Side-chain choices in a minibinder for a Streptomyces DUF317 protein

A surface that mixes exposed nonpolar groups with charged ones poses a chemical problem: a binder must cover the former without stripping water from the latter and leaving them unpaired. The target here, a DUF317 domain-containing protein from Streptomyces, presented such a surface, a largely helical patch where tryptophan, leucine and isoleucine lay among aspartates and an arginine.

Target sequence: MTLDHLIDALCAPNQALVLPRGFTAPHSYRGFFDELAFEPTEGVSVGAMLGDAWSARGETFTGYKGGEYTMTGDTPCWLALHGSNGGEEITPELLARMIAAGTLPTTPATA

Starting minibinder, 94 residues: PSEELEERLEEYLRAQRDVKRERKKIFREGDLGAARRFLKTLEKNLEVVDYMPPEDRKEFLEIYERFKRGEFTIEGFIRIDKAADALLEAVRRQ

Here is the predicted structure of the unmutated complex.
Amino acid sequence: MTLDHLIDALCAPNQALVLPRGFTAPHSYRGFFDELAFEPTEGVSVGAMLGDAWSARGETFTGYKGGEYTMTGDTPCWLALHGSNGGEEITPELLARMIAAGTLPTTPATA
Amino acid sequence: PSEELEERLEEYLRAQRDVKRERKKIFREGDLGAARRFLKTLEKNLEVVDYMPPEDRKEFLEIYERFKRGEFTIEGFIRIDKAADALLEAVRRQ
């Protein structure tokens, strides 16, 4: 997915939904330095993921070899550890599976 | 002129970068400082909507009214961001 497609997809679900498998922390993807990756992260809300994706839009990142790359709405997005050229591209199917596994936090019970 | 419009859009986008930086304080801690400053910048430069396509202008003004009521959302900031970017790109092509 491109970054704008990812942002739009993350706007739709309940923002409080917590995903057992999600992502945080945008960085330059080592596989393609001008492309964007997110750190795989457990137990993260859709809202937090949306905020991190939005923060990357228009931001300049330093690639693994020191080059600078500005990420745009058209930038492809990956799920990969920082500094890794492995990982996987974030697809609508992968994102749908992440969201489908999510649960809403419960309000703390009064006594 | 288009140069003045570009400066207004750039000031606006700079204020939005501050909101991105402070987003955890705004949305997790309720510290609305950066969001309120952004609203002031938006109000100062609101005439930029007169240069937008009608659909973008309508959406922009709806979100502005929500922000005036204190209804700040990341989705709202994103929609304003996209509208301002599109207008700035169009201005720069001239």

All structures and binding changes described here were computed, and none was confirmed by measurement.

The binder met the target with helix 1, through Val19, Lys20 and Arg23, and with helix 4, through Ile74, Phe77, Ile78, Asp81, Lys82 and Asp85. Each mutant carried one or two swaps in the binder and was built on, and compared with, the running best, initially the starting design.

Mutant 1. Isoleucine 78, on helix 4, was changed to tyrosine. The isoleucine had rested against the target's Ile7, Leu50 and Trp54. Modeling suggested a large gain in affinity, and the mutant became the running best. Tyr78 gave up Leu50 but lay against target Ile7, Asp8, Trp54 and Arg57, and hydrogen-bonded to Asp8 and the backbone of Asp4. Binder Arg23 also reached target Ser55. Tyrosine probably suited this spot because its broad ring covered nonpolar surface while its hydroxyl satisfied the polar rim.

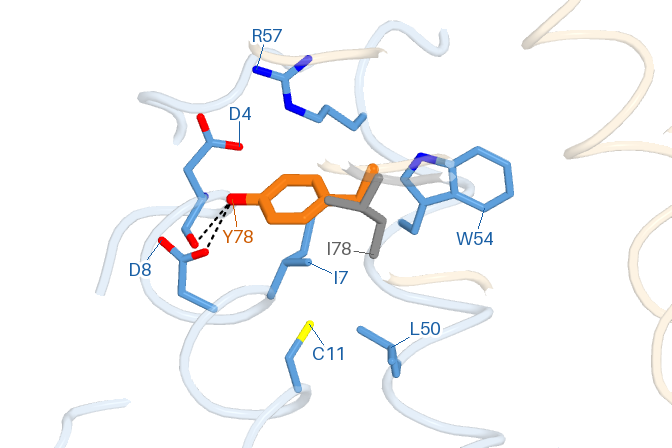
Isoleucine 78 to tyrosine, with the old side chain in gray, the new one in orange, and target residues including Asp4, Ile7, Asp8 and Trp54 in blue. The close-ups each come from a single predicted structure, whose polar contacts are dashed; a bond that most other predictions lack is treated as absent in the text.

Mutant 2. Lysine 20 to histidine was combined with aspartate 85 to leucine. The lysine, on helix 1, had lain across target Trp54 and Ser55 and hydrogen-bonded to the backbone of Arg57, whose side chain formed a salt bridge with the aspartate on helix 4. The mutant was predicted to bind far more loosely than the running best and was set aside. No reliable pose emerged. Losing the polar links to Arg57 may have mattered, but the two swaps could not be judged separately.

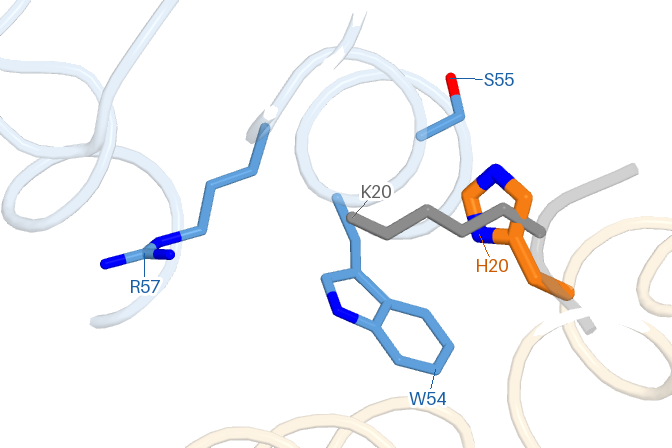
Lysine 20 to histidine, beside target Trp54, Ser55 and Arg57.

Mutant 3. Lysine 20 to tyrosine was tested alone, replacing the same contacts with target Trp54, Ser55 and Arg57. According to the model, the swap likely diminished binding greatly, and lysine stayed. The binder could not be placed with confidence, so new contacts were unknown. A rigid ring presumably could not reproduce the way lysine's flexible chain delivered an amino group to the target backbone.

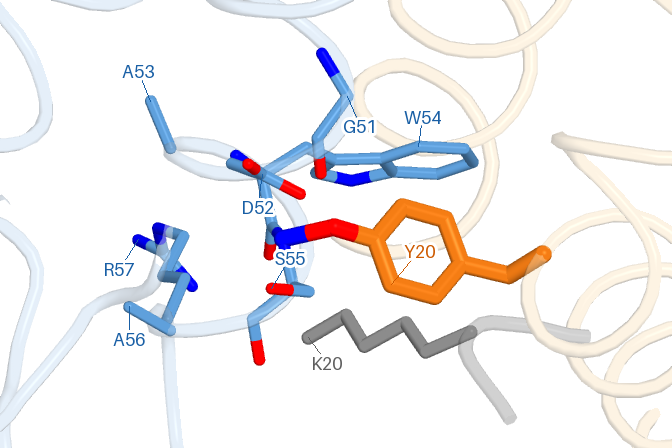
Lysine 20 to tyrosine, with the target stretch from Gly51 to Arg57.

Mutant 4. Arginine 23 to threonine accompanied phenylalanine 77 to alanine. From helix 1, the arginine had touched target Gly51 and Ser55, hydrogen-bonded to the Gly51 backbone and paired with Asp52; from helix 4, the phenylalanine had leaned on target Trp54. Modeling suggested a large loss of affinity, and neither swap was kept. The pose was uncertain. Shortening these side chains probably sacrificed both a salt bridge and nonpolar cover, at unknown individual cost.

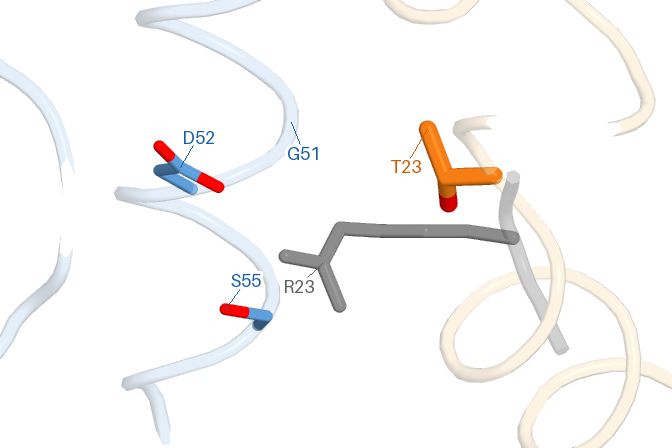
Arginine 23 to threonine, near target Gly51, Asp52 and Ser55.

Mutant 5. Tyrosine 12, a helix 1 residue with no persistent target contact, was changed to leucine. The prediction was tighter binding, and this mutant became the running best, carrying Leu12 and Tyr78. The leucine made no lasting contact either, although binder Tyr78 gained a hydrogen bond to the side chain of target Asp4. An adjustment within the binder may have been responsible; the contacts offered no direct explanation.

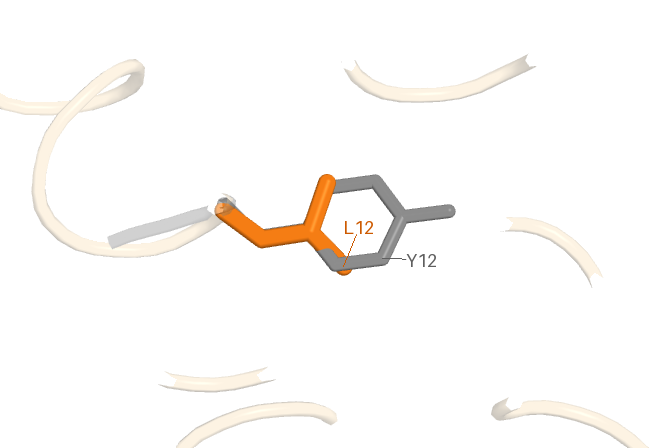
Tyrosine 12 to leucine, with no target residue near enough to be drawn.

Mutant 6. Glutamate 75 to tryptophan was paired with tyrosine 78 to isoleucine, both on helix 4. The glutamate had touched target Cys11, and the tyrosine had spanned target Asp4, Ile7, Asp8, Trp54 and Arg57. By the model's account, the pair likely weakened binding severely, so it was dropped. Trp75 still met Cys11, while Ile78 resumed its purely nonpolar contacts and binder Arg79 lost a salt bridge to target Asp8. Given mutant 1, removal of the tyrosine was the likelier cause.

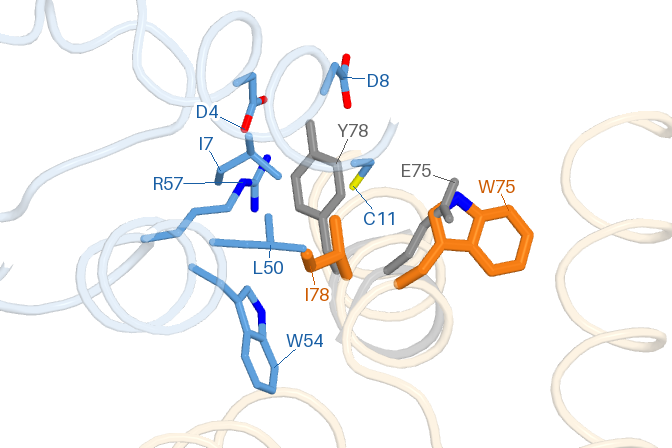
Tyrosine 78 to isoleucine and glutamate 75 to tryptophan, with target residues including Asp4, Asp8, Cys11 and Trp54.

Mutant 7. Arginine 28, on helix 1, was changed to valine. It had only grazed target Ala48. Modeling suggested that the binder retained about the same affinity, and the running best was unchanged. Val28 made no regular contact with the target, which implied that the original glancing touch had contributed little.

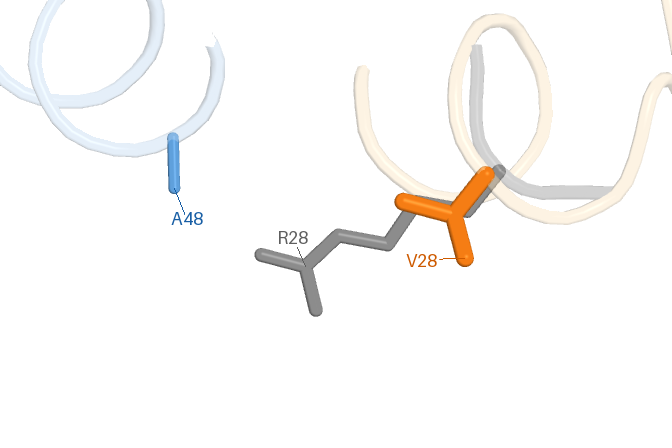
Arginine 28 to valine, near target Ala48.

Mutant 8. Aspartate 81, which had hydrogen-bonded from helix 4 to target Trp54, was changed to methionine. Computed binding was much looser than that of the running best, and aspartate was retained. Met81 found no steady partner. Binder Tyr78 lost its hold on target Asp8, and binder Arg23 left Ser55, although binder Gln16 and Lys20 gained contacts with target Trp54 and Glu59, respectively. The carboxylate had probably accepted a hydrogen bond from the tryptophan's ring NH, a role that methionine fills poorly.

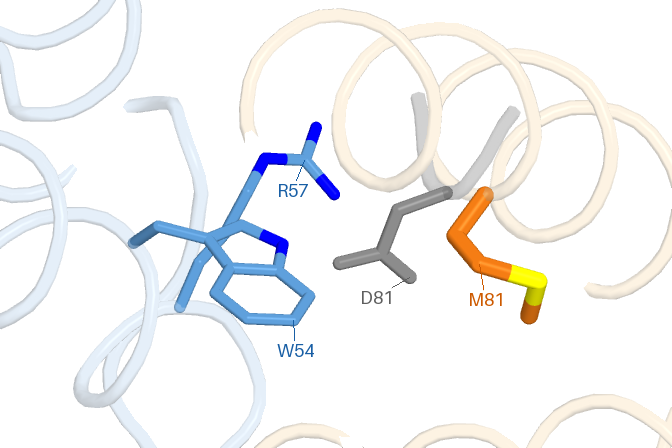
Aspartate 81 to methionine, beside target Trp54 and Arg57.

Mutant 9. Lysine 20 to phenylalanine replaced the chain that had crossed target Trp54 and Ser55 to the Arg57 backbone. The model indicated that this likely reduced binding sharply, and the swap was discarded. As with tyrosine, no dependable pose was obtained. Phenylalanine's side chain has no hydrogen-bond donor, so loss of the backbone link was again a plausible cause.

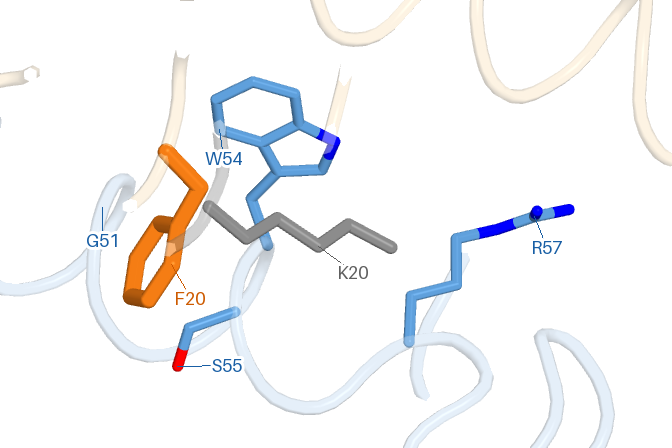
Lysine 20 to phenylalanine, with target Gly51, Trp54, Ser55 and Arg57.

Mutant 10. Glutamate 75 to tryptophan was combined with tyrosine 78 to histidine. The glutamate had met target Cys11, and the tyrosine had bonded to target Asp4 and Asp8 while covering Ile7, Trp54 and Arg57. Modeling suggested a steep fall in affinity, and the running best stood. Trp75 kept the Cys11 contact. His78 touched Asp4 and Ile7 and hydrogen-bonded to Asp8, but no longer reached Trp54 or Arg57. Its ring may have been too small to span the site, although a cost from Trp75 could not be excluded.

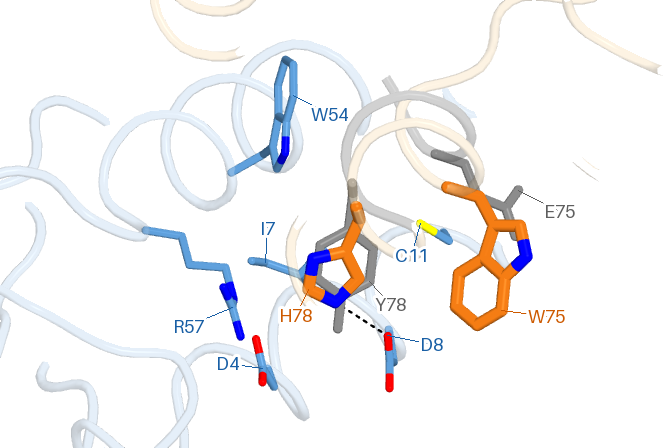
Tyrosine 78 to histidine and glutamate 75 to tryptophan, with target residues including Ile7, Asp8, Cys11 and Trp54.

Mutant 11. Tyrosine 78 to arginine placed a positive charge where the hydroxyl had engaged target Asp4 and Asp8. The mutant was expected to bind far less tightly and was not carried forward. Arg78 formed salt bridges with both aspartates and touched target Ile7 and Trp54, but it sat close to target Arg57, and binder Arg79 lost its bridge to Asp8. Repulsion between like charges and loss of the aromatic ring probably outweighed the new ion pairs.

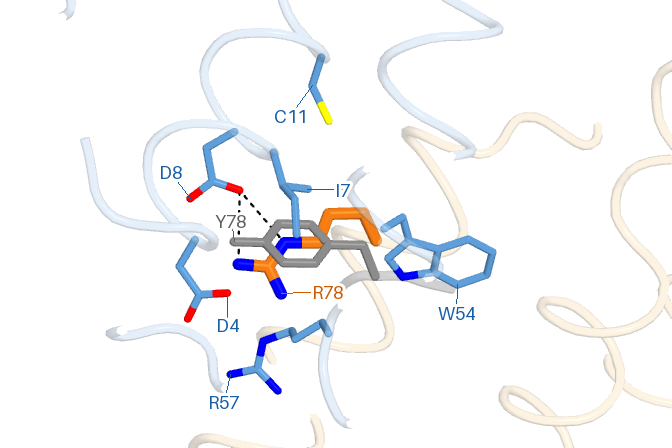
Tyrosine 78 to arginine, among target residues including Asp4, Asp8, Trp54 and Arg57.

Mutant 12. Valine 19 to tyrosine accompanied lysine 82 to phenylalanine. The valine, on helix 1, had abutted target Trp54; the lysine, on helix 4, had touched target Asp4 and Arg57 and formed a salt bridge with Asp8. According to the model, these swaps likely diminished binding greatly, and both were dropped. No trustworthy pose resulted. Crowding at Trp54 and loss of the salt bridge were both possible causes.

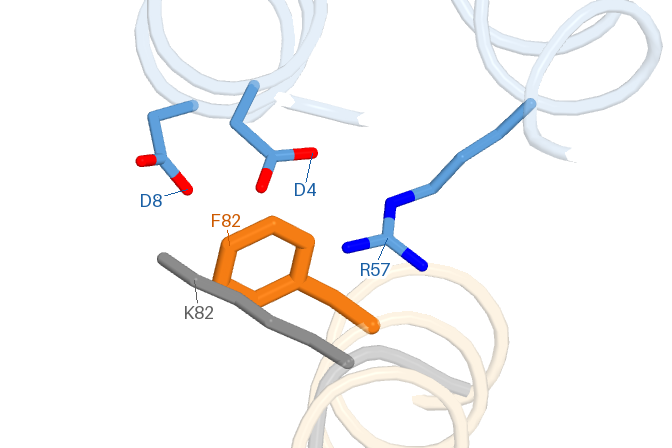
Lysine 82 to phenylalanine, with the mutant laid onto the earlier design's pose beside target Asp4, Asp8 and Arg57.

Mutant 13. Valine 19 to glycine and lysine 82 to arginine altered the same partners of target Trp54 and Asp8. Modeling suggested that the binder lost much of its affinity, so neither swap was adopted. Arg82 preserved the salt bridge but not the packing against target Asp4 and Arg57, and Gly19 had no stable contact. Binder Lys20 gained a hydrogen bond to the Trp54 backbone, while binder Arg23 released target Gly51 and Asp52. Glycine may have left a gap and loosened helix 1, but its effect was not isolated.

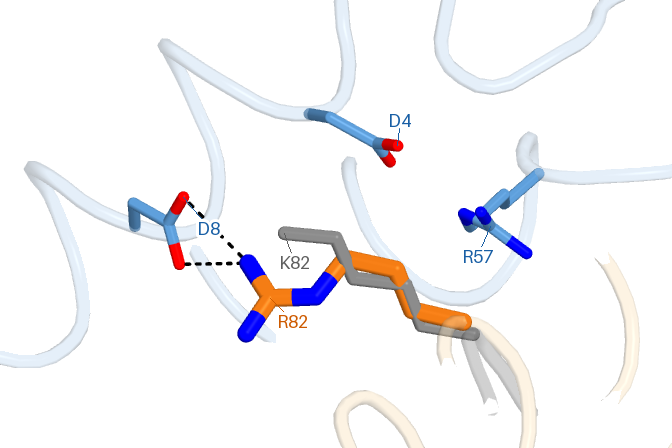
Lysine 82 to arginine, with target Asp4, Asp8 and Arg57.

Mutant 14. Isoleucine 74, which had covered target Leu50 and Trp54 from helix 4, was changed to asparagine. Predicted binding was far looser than for the running best, and isoleucine stayed. Asn74 instead touched target Gly51 and hydrogen-bonded to the Gly47 backbone. Among other shifts, binder Tyr78 lost its hydrogen bonds to target Asp4. The new polar contacts apparently could not repay the loss of hydrophobic cover.

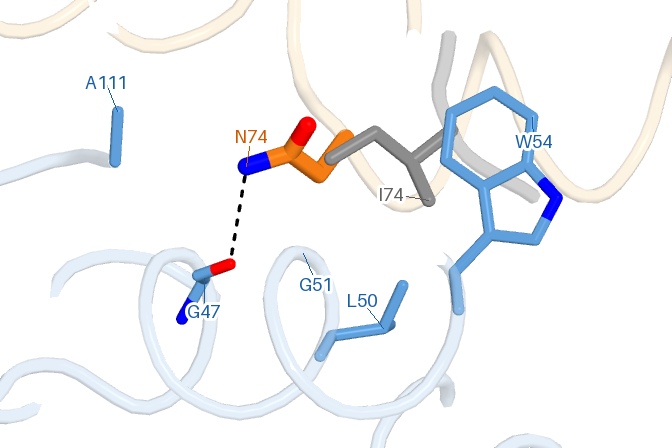
Isoleucine 74 to asparagine, with target residues including Gly47, Leu50, Gly51 and Trp54.

Mutant 15. Lysine 20 to leucine put an aliphatic side chain where lysine had met target Trp54, Ser55 and the Arg57 backbone. By the model's account, this likely weakened binding severely, and lysine was kept. Leu20 still lay against Trp54 and Ser55 but made no hydrogen bond. Helix 4 picked up contacts, whereas binder Val19 left Trp54 and binder Arg23 lost its bond to target Gly51. Packing alone seemed insufficient to hold helix 1 in place.

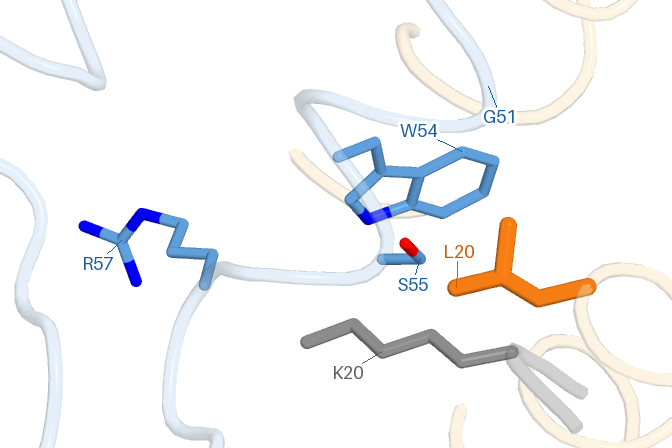
Lysine 20 to leucine, beside target Gly51, Trp54, Ser55 and Arg57.

Mutant 16. Glutamate 75 to isoleucine was joined with aspartate 85 to tryptophan. These helix 4 acids had touched target Cys11 and paired with target Arg57, respectively. Modeling suggested a large drop in affinity, and the pair was set aside. Ile75 maintained the Cys11 contact, but Trp85 merely brushed Arg57, and binder Tyr78 lost some contact with target Asp4 and Asp8. The missing salt bridge was a reasonable suspect, though neither swap was tested alone.

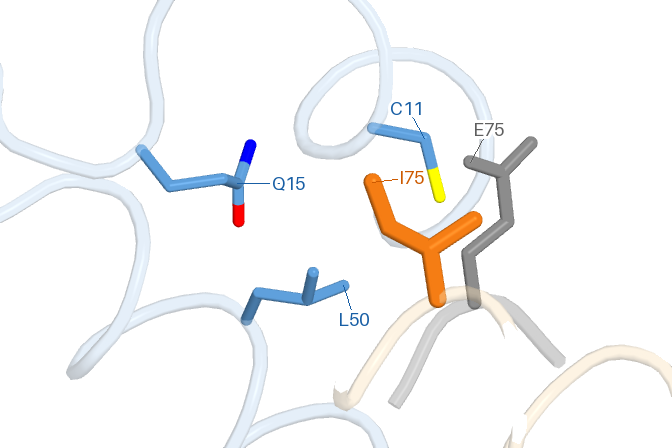
Glutamate 75 to isoleucine, near target Cys11, Gln15 and Leu50.

Mutant 17. Lysine 20, the partner of target Trp54, Ser55 and Arg57, was changed to isoleucine. The mutant was computed to bind much more loosely, leaving the running best in place. Like leucine, Ile20 kept the packing without the backbone hydrogen bond. Binder Arg23 and Tyr78 also stopped packing against target Ser55 and Asp8, respectively. Since neither rings nor branched hydrocarbons had replaced lysine successfully, its long reach and charged tip were probably both needed.

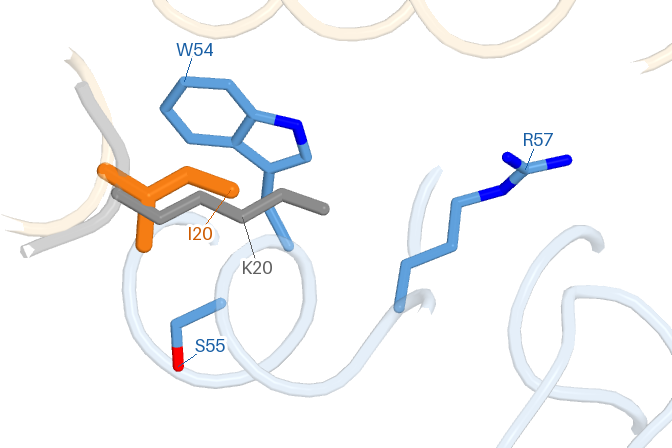
Lysine 20 to isoleucine, with target Trp54, Ser55 and Arg57.

Mutant 18. Glutamine 16 to leucine was combined with glutamate 22 to asparagine, both on helix 1. The glutamine had skimmed target Trp54, and the glutamate had made no consistent contact. The model indicated that the pair likely enhanced binding, and the mutant became the running best. Leu16 settled against Trp54, Asn22 stayed unengaged, and binder Ile74 added contact with target Gly51. Fuller burial of the tryptophan was a plausible explanation, although the credit could not be assigned to either swap alone.

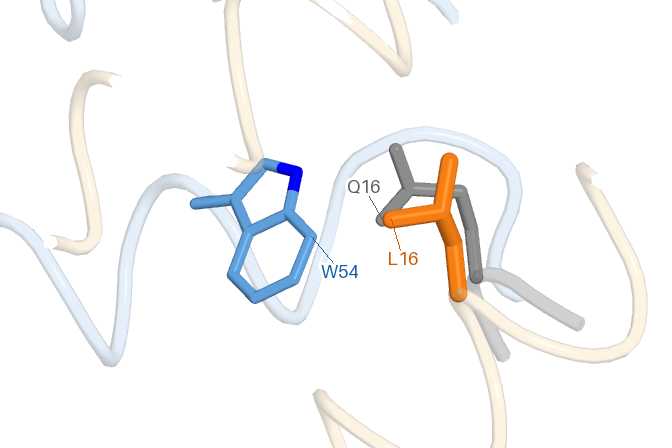
Glutamine 16 to leucine, beside target Trp54.

Mutant 19. Glutamate 75 to histidine accompanied phenylalanine 77 to glycine. These helix 4 residues had rested on target Cys11 and Trp54, respectively. Modeling suggested that the binder lost affinity, and neither swap was kept. His75 still met Cys11, but Gly77 scarcely reached Trp54. Binder Ile74 left target Gly51, and binder Lys82 lost its bridge to target Asp8. Removing the aromatic ring may have been costly, as in mutant 4, but a second swap clouded both comparisons.

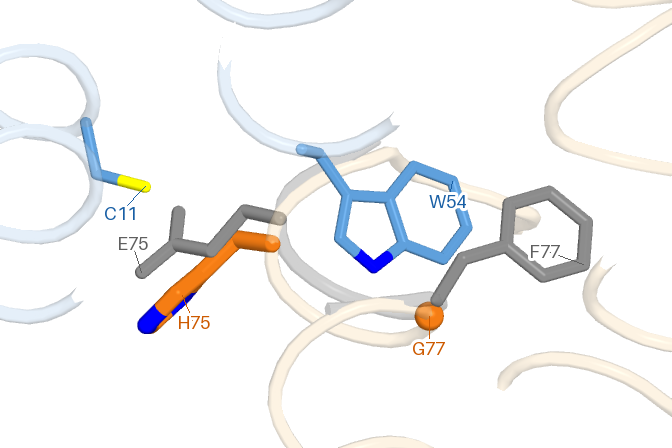
Glutamate 75 to histidine and phenylalanine 77 to glycine, with target Cys11 and Trp54.

The best design overall was mutant 18, which carried tyrosine 12 to leucine, glutamine 16 to leucine, glutamate 22 to asparagine and isoleucine 78 to tyrosine. It was predicted to bind far more tightly than the starting design, and its interface was modeled with confidence.

Final sequence: PSEELEERLEELLRALRDVKRNRKKIFREGDLGAARRFLKTLEKNLEVVDYMPPEDRKEFLEIYERFKRGEFTIEGFYRIDKAADALLEAVRRQ

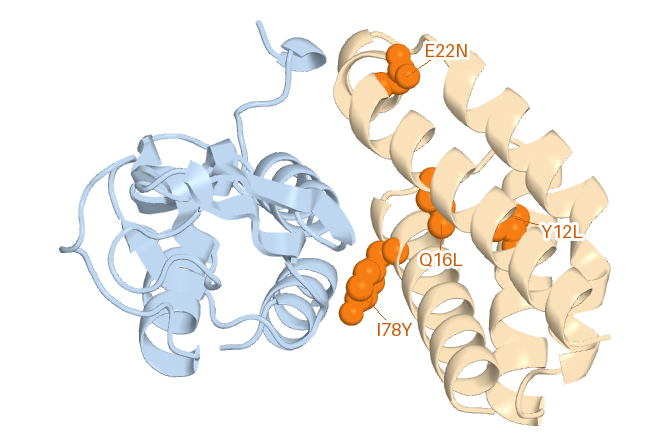
The whole final complex, with the target in pale blue, the binder in pale orange, and side chains that differ from the start as orange spheres.

The predictions favored a binder that surrounded target Trp54 with nonpolar side chains and met the neighboring polar groups with matching partners. Binder Leu16, Val19, Ile74 and Phe77 supplied the cover, and Asp81 supplied a hydrogen-bond acceptor for the tryptophan. At binder position 78, the preference was for tyrosine, whose ring reached target Ile7 and Trp54 while its hydroxyl engaged Asp4 and Asp8. At position 20 it was for lysine, which reached the target's Arg57 backbone. Around the rim, binder Arg23, Lys82 and Asp85 complemented the charges of target Asp52, Asp8 and Arg57, respectively, although the evidence for these, as for positions 16, 19 and 77, came only from paired swaps. Away from the interface, leucine was favored over tyrosine at position 12.

The predictions argued against rings or branched hydrocarbons at binder position 20, a small polar residue at 74, and loss of the acceptor at 81. They also disfavored a purely aliphatic or positively charged residue at 78, where the preferred side chain could pack and hydrogen-bond without bringing a like charge near target Arg57.